Client: The target is the transcriptional antiterminator Rof from Campylobacterales: MDKKYTPVPCAFYDEFEVAAVKGQICEIVYLENDVEKIIKSKIINLQTKDKEEFVILENNQKIRLDFIQLFNGESPKNKKYC

The starting binder is this nanobody: AVQLQASGGGFVQPGGSLRLSCAASGFTFSDYNFGWFRQAPGKEREFVSAILKRLGTTYYADSVKGRFTISRDNSKNTVYLQMNSLRAEDTATYYCAARLDPRTHDTYMRLYWGQGTQVTVSS

Here is the predicted structure of the unmutated complex.
Amino acid sequence: MDKKYTPVPCAFYDEFEVAAVKGQICEIVYLENDVEKIIKSKIINLQTKDKEEFVILENNQKIRLDFIQLFNGESPKNKKYC
Amino acid sequence: AVQLQASGGGFVQPGGSLRLSCAASGFTFSDYNFGWFRQAPGKEREFVSAILKRLGTTYYADSVKGRFTISRDNSKNTVYLQMNSLRAEDTATYYCAARLDPRTHDTYMRLYWGQGTQVTVSS
């Protein structure tokens, strides 16, 4: 059962935005059906839909930002809110 | 309409400095993120620097770290790129770009581009 989206800290969001613009290959640790998964990919875009926020990867996979546990080794828990 | 005008390019010797300006109009300046990109002849456009609105955080390509500084002045609706210790490989057309923040709308991230300004670093 999917949880309601909780907006991520803006400093965490900003890291995705910049990585997408730089064309950087990123390491993303995320939860899918309560299972931790790891993928290495460029982020080709970001999307907001129905107030939920996603990264879009090279294979067109969409990951909702609040399922992301680590981005390039950094936890959202250490990021500032706006 | 989003309008961006880059200026301040020119000819400079290696080791010299230039400051590029990007004047913005047609939108609420403080709501956008900004960046600089460059394209040398025969090469693809590459990322140089970005400055984000929310925390003012700055980002740089590895090739320019420590030499270039991005800044913005909200009172003048202008983004700057201070380029120091210029090298021949910095020769390129420099473009500024504005990015609409998708968090405020149900949309995708979008880039708006200005016209470029030429920077030539030569002996």
């Amino acid at each position: 059962m999917d949880k309601k989206y909780t907006p991520v800290p803006c400093a965490f969001y900003d890291e995705f935005e910049v990585a997408a613009v730089k064309g950087q290959i990123c390491e993303i640790v995320y939860l899918e059906n309560d299972v931790e998964k790891i993928i290495k990919s460029k982020i080709i875009n970001l999307q907001t839909k129905d107030k939920e926020e996603f990264v879009i990867l090279e294979n067109n996979q969409k990951i909702r930002l609040d399922f992301i546990q680590l981005f390039n080794g950094e936890s959202p828990k250490n990021k500032k809110y706006c | 309409a989003v309008q961006l005008q880059a200026s301040g390019g020119g000819f400079v010797q290696p080791g010299g400095s230039l400051r590029l300006s990007c004047a913005a109009s047609g939108f609420t300046f403080s709501d956008y993120n900004f960046g600089w990109f460059r394209q040398a002849p025969g090469k693809e456009r590459e990322f140089v620097s970005a400055i984000l609105k929310r925390l003012g955080t700055t980002y740089y390509a590895d090739s320019v770290k420590g030499r270039f500084t991005i800044s913005r002045d909200n009172s003048k609706n202008t983004v700057y790129l201070q380029m120091n210790s210029l090298r021949a490989e910095d020769t390129a057309t420099y473009y500024c770009a504005a990015r609409l923040d998708p968090r405020t709308h149900d949309t995708y991230m979008r880039l708006y581009w200005g016209q470029g300004t030429q920077v030539t670093v030569s002996s």

Where do they meet?

Consultant: The structures and binding effects here are model predictions, and experiments might show something different. Numbering runs sequentially along each chain, without an antibody scheme.

The site has a helical part, where Rof's acidic Asp14, Glu15 and Glu17 lie beside its nonpolar Val18 and Val21. The binder covers this with its CDR loops and framework residues Phe37 and Phe47. CDR3 also runs along a neighboring Rof strand, pairing backbone to backbone with Leu46 and Thr48.

Client: In the binder's CDR3, Arg103 forms a salt bridge with Rof's Glu53, rests against Tyr13 and hydrogen bonds to the Val8 backbone. What does Arg103Lys do?

Consultant: It is predicted to bind about as well as the start, which remains the working design. Lysine keeps the salt bridge but loses Rof's Val8 and Tyr13, and the binder's Arg54 loses its bridge to Rof's Glu17. A positive charge near Glu53 may be enough here.

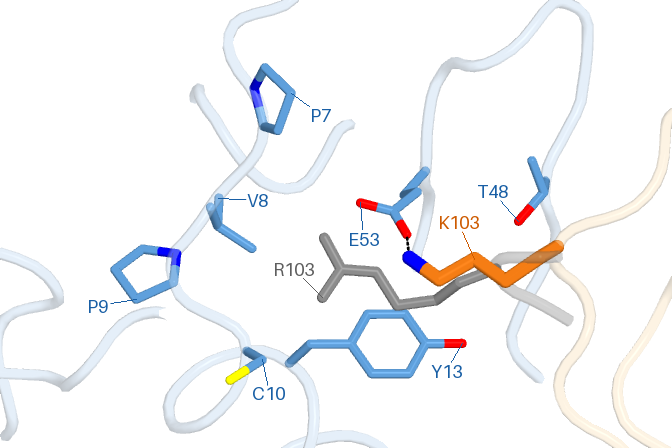
Arg103Lys, with the old side chain gray, the new one orange, and Rof residues including Val8, Tyr13 and Glu53 blue. Each close-up shows one of several predicted models, with close polar atoms joined by dashes; only those that persist from model to model count as bonds in the text.

Client: His105 in CDR3 only grazes Rof's Thr48. How does His105Asn fare?

Consultant: Predicted binding is essentially unchanged. Asparagine is just as marginal a contact, which probably explains this, although the binder's Leu52 also loses its packing against Rof's Val18.

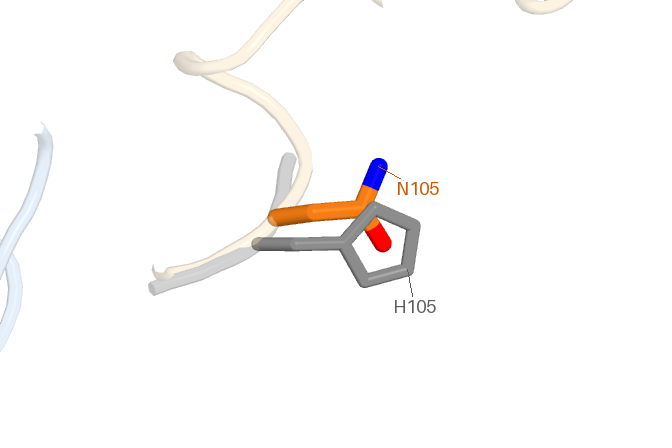
His105Asn, with no Rof residue near enough to be drawn.

Client: Arg54 in CDR2 makes salt bridges with Rof's Asp14 and Glu17 and lies against Cys10, Tyr13 and Cys82. What about Arg54Tyr?

Consultant: The variant is predicted to bind much like the working design. Tyrosine retains only the cysteine contacts, suggesting that those salt bridges bring little net benefit. Pairing charges means partly removing them from water, which can cancel much of their attraction.

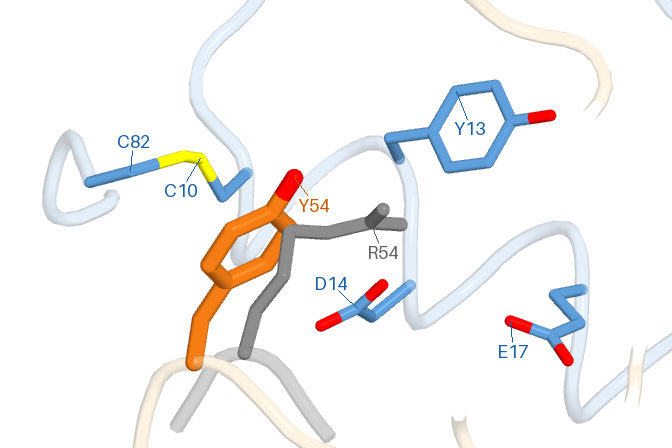
Arg54Tyr beside Rof's Cys10, Tyr13, Asp14, Glu17 and Cys82.

Client: Back at the binder's Arg103, with its contacts to Rof's Val8, Tyr13 and Glu53, what happens with Arg103Asp?

Consultant: It is predicted to bind worse, so arginine stays. The variant has no reliable modelled pose from which to read new contacts. Since lysine is tolerated, a likely cause is replacing a long, positive side chain with a short, negative one that would repel Rof's Glu53.

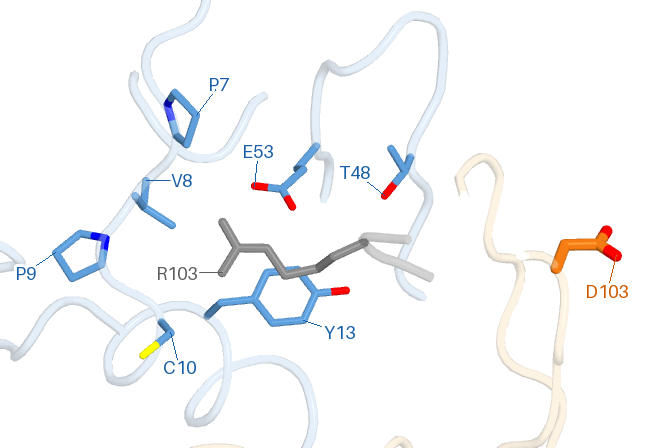
Arg103Asp laid onto the working design's pose, near Rof's Val8, Tyr13 and Glu53.

Client: Met109 in CDR3 sits against Rof's Val21 and Leu46, while its backbone hydrogen bonds to Asn45 and Leu46. And Met109Tyr?

Consultant: Predicted binding stays about level. Only the bond to Rof's Asn45 survives, and the binder's Arg54 loses its bridge to Glu17. The contacts don't explain why these losses cost so little.

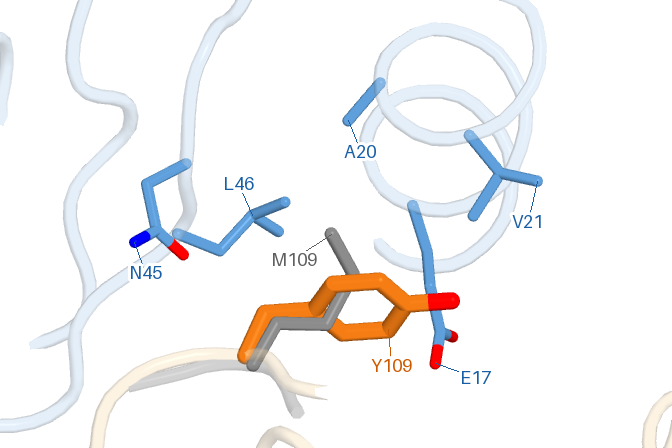
Met109Tyr among Rof's Ala20, Val21, Asn45 and Leu46.

Client: Tyr59 in CDR2 leans on Rof's Val18. What comes of Tyr59Asn?

Consultant: It is predicted to bind neither better nor worse. Asparagine still reaches Val18, so the ring seems dispensable. The bridge from the binder's Arg54 to Rof's Glu17 drops out here too.

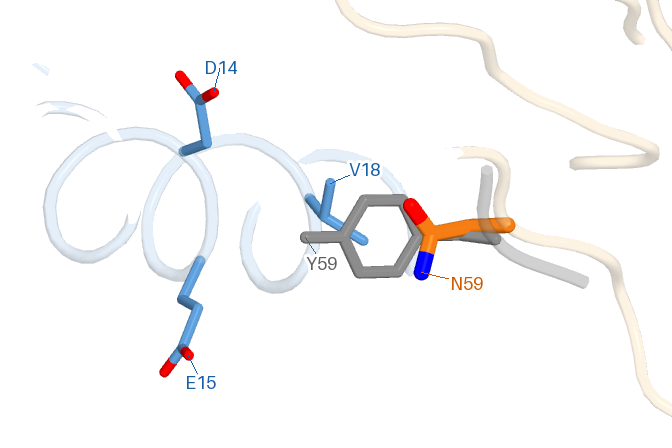
Tyr59Asn with Rof's Asp14, Glu15 and Val18.

Client: Tyr108 in CDR3 lies across Rof's Asn45, Gln47 and Ile56 and hydrogen bonds to Gln47. How does Tyr108Glu compare?

Consultant: The prediction is about the same. Glutamate keeps the hydrogen bond and gives up the packing, while the binder's Met109 gains contact with Rof's Ala20. Either the ring adds little or that gain offsets its loss.

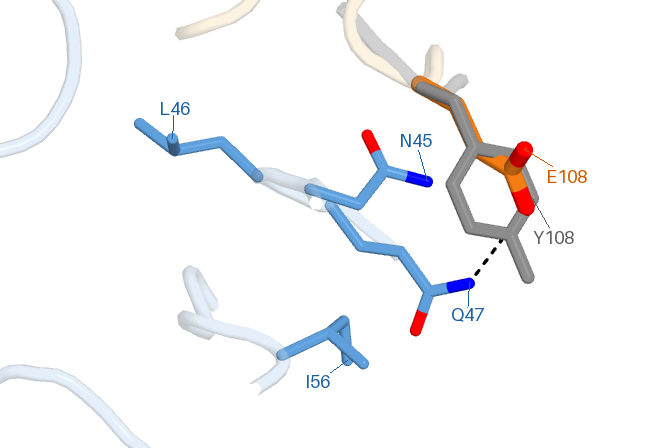
Tyr108Glu alongside Rof's Asn45, Leu46, Gln47 and Ile56.

Client: Asn33 in CDR1 hydrogen bonds to Rof's Glu17. What does Asn33Asp do?

Consultant: It leaves predicted binding roughly where it is. The hydrogen bond gives way to a negative charge near Glu17, and the binder's Arg54 loses its bridge there. However, the binder's Asp101 no longer sits close to Glu17, so one repulsion may simply replace another.

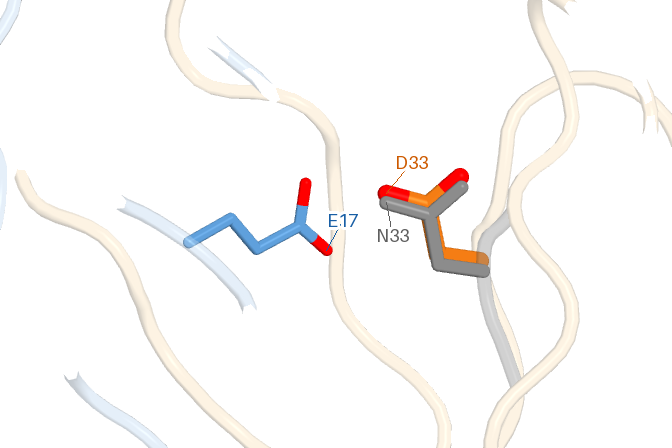
Asn33Asp next to Rof's Glu17.

Client: And Tyr108Asn, again replacing the ring that covers Rof's Asn45, Gln47 and Ile56?

Consultant: This variant is predicted to bind comparably. Asparagine hydrogen bonds to Asn45 and Gln47 and nestles against Asn45, and the binder's Met109 again picks up Rof's Ala20. A small polar group appears adequate beside these target amides.

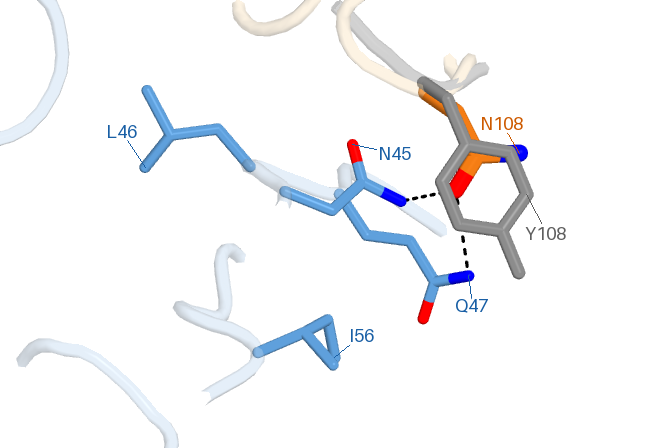
Tyr108Asn with Rof's Asn45, Leu46, Gln47 and Ile56.

Client: What if the tyrosine resting on Rof's Val18 takes the mutation Tyr59Lys?

Consultant: Predicted binding hardly moves. Lysine keeps the Val18 contact and forms a salt bridge with Rof's Glu15, while the binder's Leu55 meets Rof's Lys80. The new bridge may only just repay the cost of ordering a flexible, well-hydrated side chain.

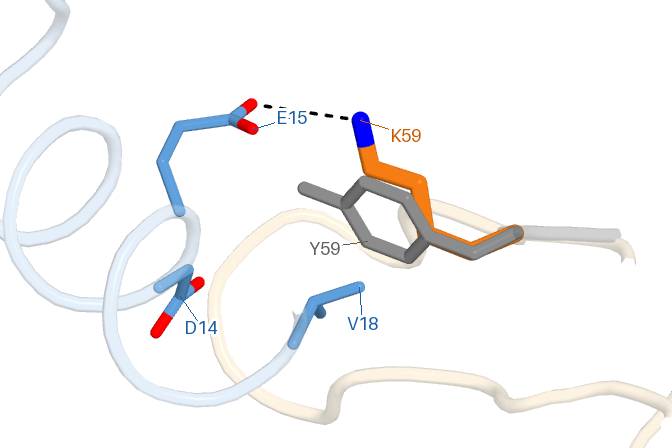
Tyr59Lys near Rof's Asp14, Glu15 and Val18.

Client: How about His105Thr, at the CDR3 position that brushes Rof's Thr48?

Consultant: It is predicted to bind about equally well. Threonine also makes only a glancing contact, so as with asparagine, the side chain seems to matter little.

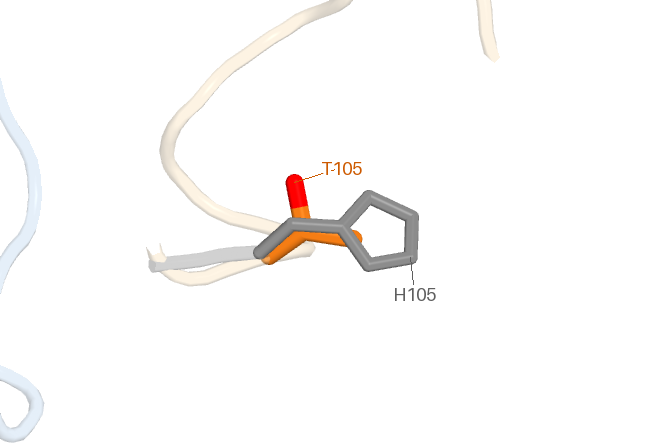
His105Thr, with no Rof residue within drawing distance.

Client: Tyr59Phe removes just the hydroxyl from the residue against Rof's Val18. What follows?

Consultant: No real change in binding is predicted, and the start is still the working design. Phenylalanine stays on Val18, and the binder's Met109 gains Rof's Ala20. Asparagine, lysine and phenylalanine all preserve the Val18 contact, which may be why they behave alike.

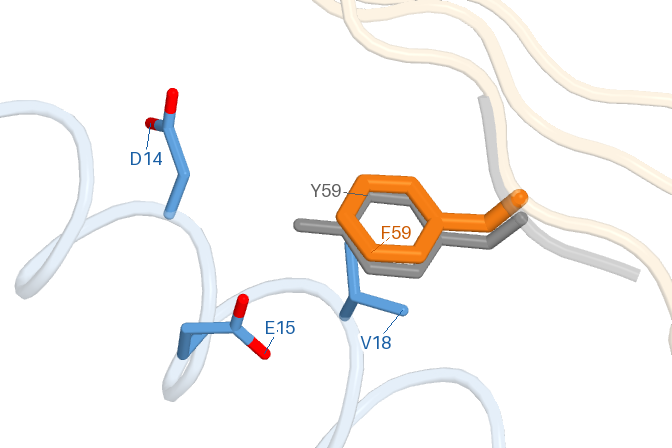
Tyr59Phe beside Rof's Asp14, Glu15 and Val18.

Client: Arg99 in CDR3 lies against Rof's Glu17 and Val21 and forms a salt bridge with Glu17. What does Arg99Trp do?

Consultant: It is predicted to bind far better and becomes the working design. Tryptophan hydrogen bonds to Glu17 and rests on Val21. Elsewhere, the binder's Arg103 gains a backbone hydrogen bond to Rof's Tyr13, while Met109 loses its packing against Rof's Leu46.

The likely reason is that this spot is both acidic and nonpolar. The indole offers an NH to the carboxylate and a broad, rigid face to the valine, with less flexibility to lose than arginine.

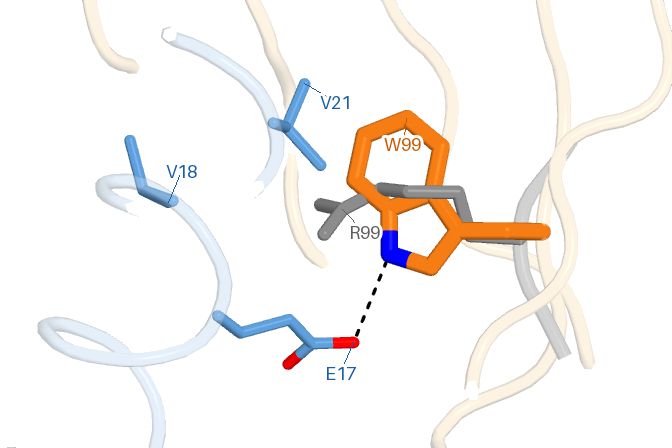
Arg99Trp with Rof's Glu17, Val18 and Val21.

Client: In that design, Leu55 in CDR2 touches Rof's Cys10 and Ala11. How does Leu55His fare?

Consultant: Predicted binding is similar, so leucine stays. Histidine loses those contacts and merely skims Rof's Cys82, suggesting that this packing contributes little.

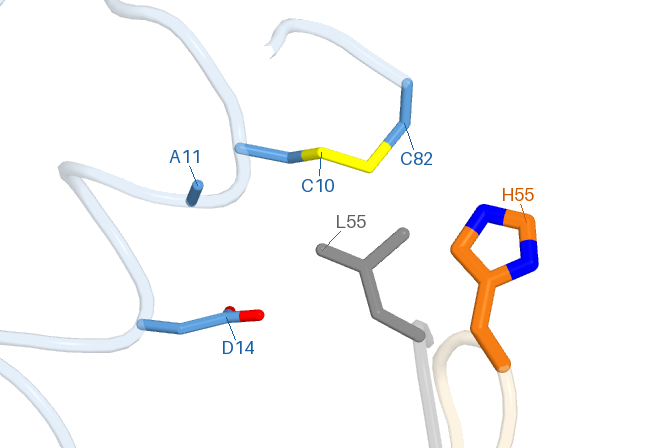
Leu55His near Rof's Cys10, Ala11, Asp14 and Cys82.

Client: The binder's Met109 now rests on Rof's Val21, with its backbone still bonded to Asn45 and Leu46. What about Met109Trp?

Consultant: That variant is predicted to bind worse and is not kept. Tryptophan preserves the backbone bonds and touches Rof's Ala20, Val21, Asn45 and Leu46, so the contacts alone don't explain the result. Since tyrosine is tolerated in the starting design, the larger indole may be too bulky, perhaps because the binder's Trp99 now also sits on Val21.

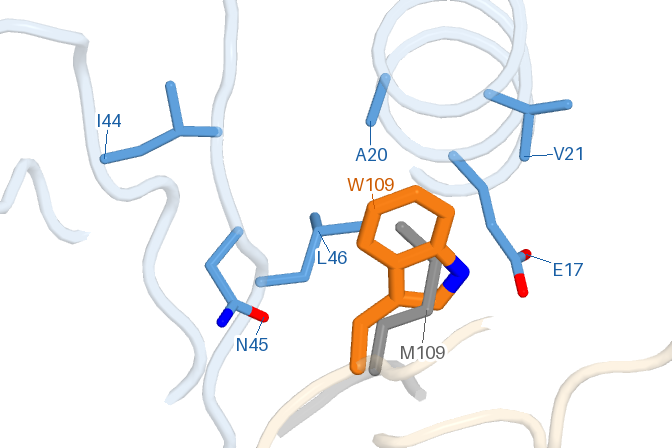
Met109Trp among Rof's Ala20, Val21, Asn45 and Leu46.

Client: Asp101 in CDR3 sits near Rof's Glu17, which has the same charge. What happens with Asp101Ser?

Consultant: It is predicted to bind better, and Ser101 joins Trp99 in the working design. Serine hydrogen bonds to Glu17, so the gain plausibly comes from turning a repulsion into an attraction. The binder's Tyr59 also gains a hydrogen bond to Rof's Glu15, and its Pro102 settles against Rof's Leu46, both of which may help.

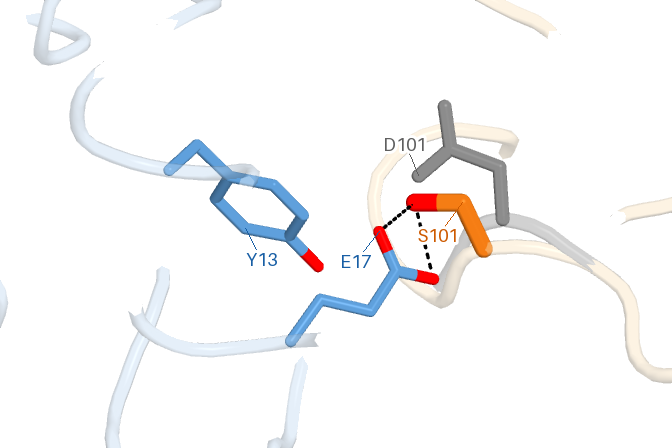
Asp101Ser with Rof's Tyr13 and Glu17.

Client: The binder's Tyr108 still covers Rof's Asn45, Gln47 and Ile56 and bonds to Gln47. And Tyr108Gln?

Consultant: It is predicted to bind about the same, so tyrosine remains. Glutamine covers the same residues and moves the hydrogen bond to Asn45. Every side chain tried here bonds to a target amide, which may be all the position needs.

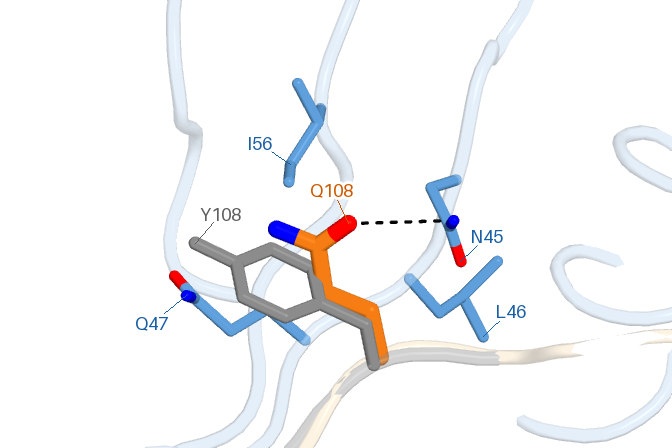
Tyr108Gln alongside Rof's Asn45, Leu46, Gln47 and Ile56.

Client: Thr104 in CDR3 has no consistent contact with Rof. What does Thr104Gly do?

Consultant: The variant is predicted to bind better, and the mutation is carried forward. Glycine scarcely reaches Rof's Thr48, so direct contact doesn't account for the gain. It allows backbone angles that threonine disfavors, which might help the loop seat its neighboring residues.

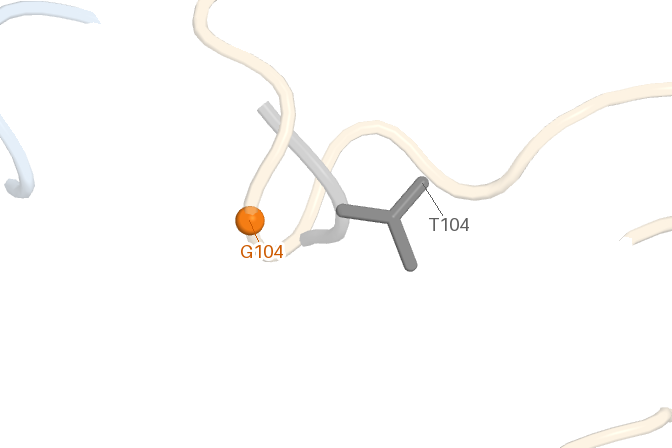
Thr104Gly, with no Rof residue close enough to appear.

Client: Which design comes out best overall?

Consultant: The one carrying Arg99Trp, Asp101Ser and Thr104Gly. It is predicted to bind far better than the start, with a confidently modelled interface.

Its sequence is: AVQLQASGGGFVQPGGSLRLSCAASGFTFSDYNFGWFRQAPGKEREFVSAILKRLGTTYYADSVKGRFTISRDNSKNTVYLQMNSLRAEDTATYYCAAWLSPRGHDTYMRLYWGQGTQVTVSS

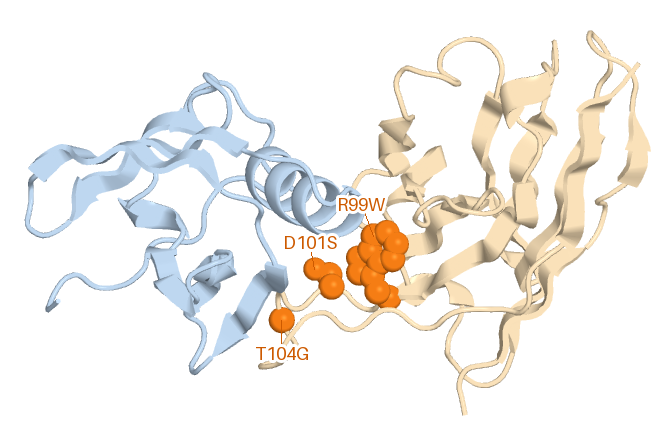
The whole final complex, with Rof pale blue, the binder pale orange and the side chains that differ from the start as orange spheres.

Client: So what does this target want from a binder?

Consultant: The predictions point mainly to CDR3. They favor neutral hydrogen bond donors facing Rof's Glu17: tryptophan at binder position 99, where it also covers Rof's Val21, and serine at 101. They favor a long, positive side chain at 103, opposite Rof's Glu53, and glycine at 104, possibly for loop shape.

The modelled interface also keeps the backbones of binder residues 107 and 109 paired with Rof's strand, and framework Phe37 and Phe47 against Rof's Val21, though no variant tests 107 or those phenylalanines. Binder positions 33, 54, 55, 59, 105 and 108 accept the replacements tried without a predicted gain.

The predictions argue against an aspartate at binder position 101 or 103, each near a target glutamate, and against tryptophan at 109 alongside Trp99. An added salt bridge or broader contact does not by itself improve predicted binding. What the predictions favor is a side chain whose size and polarity suit its particular patch of Rof.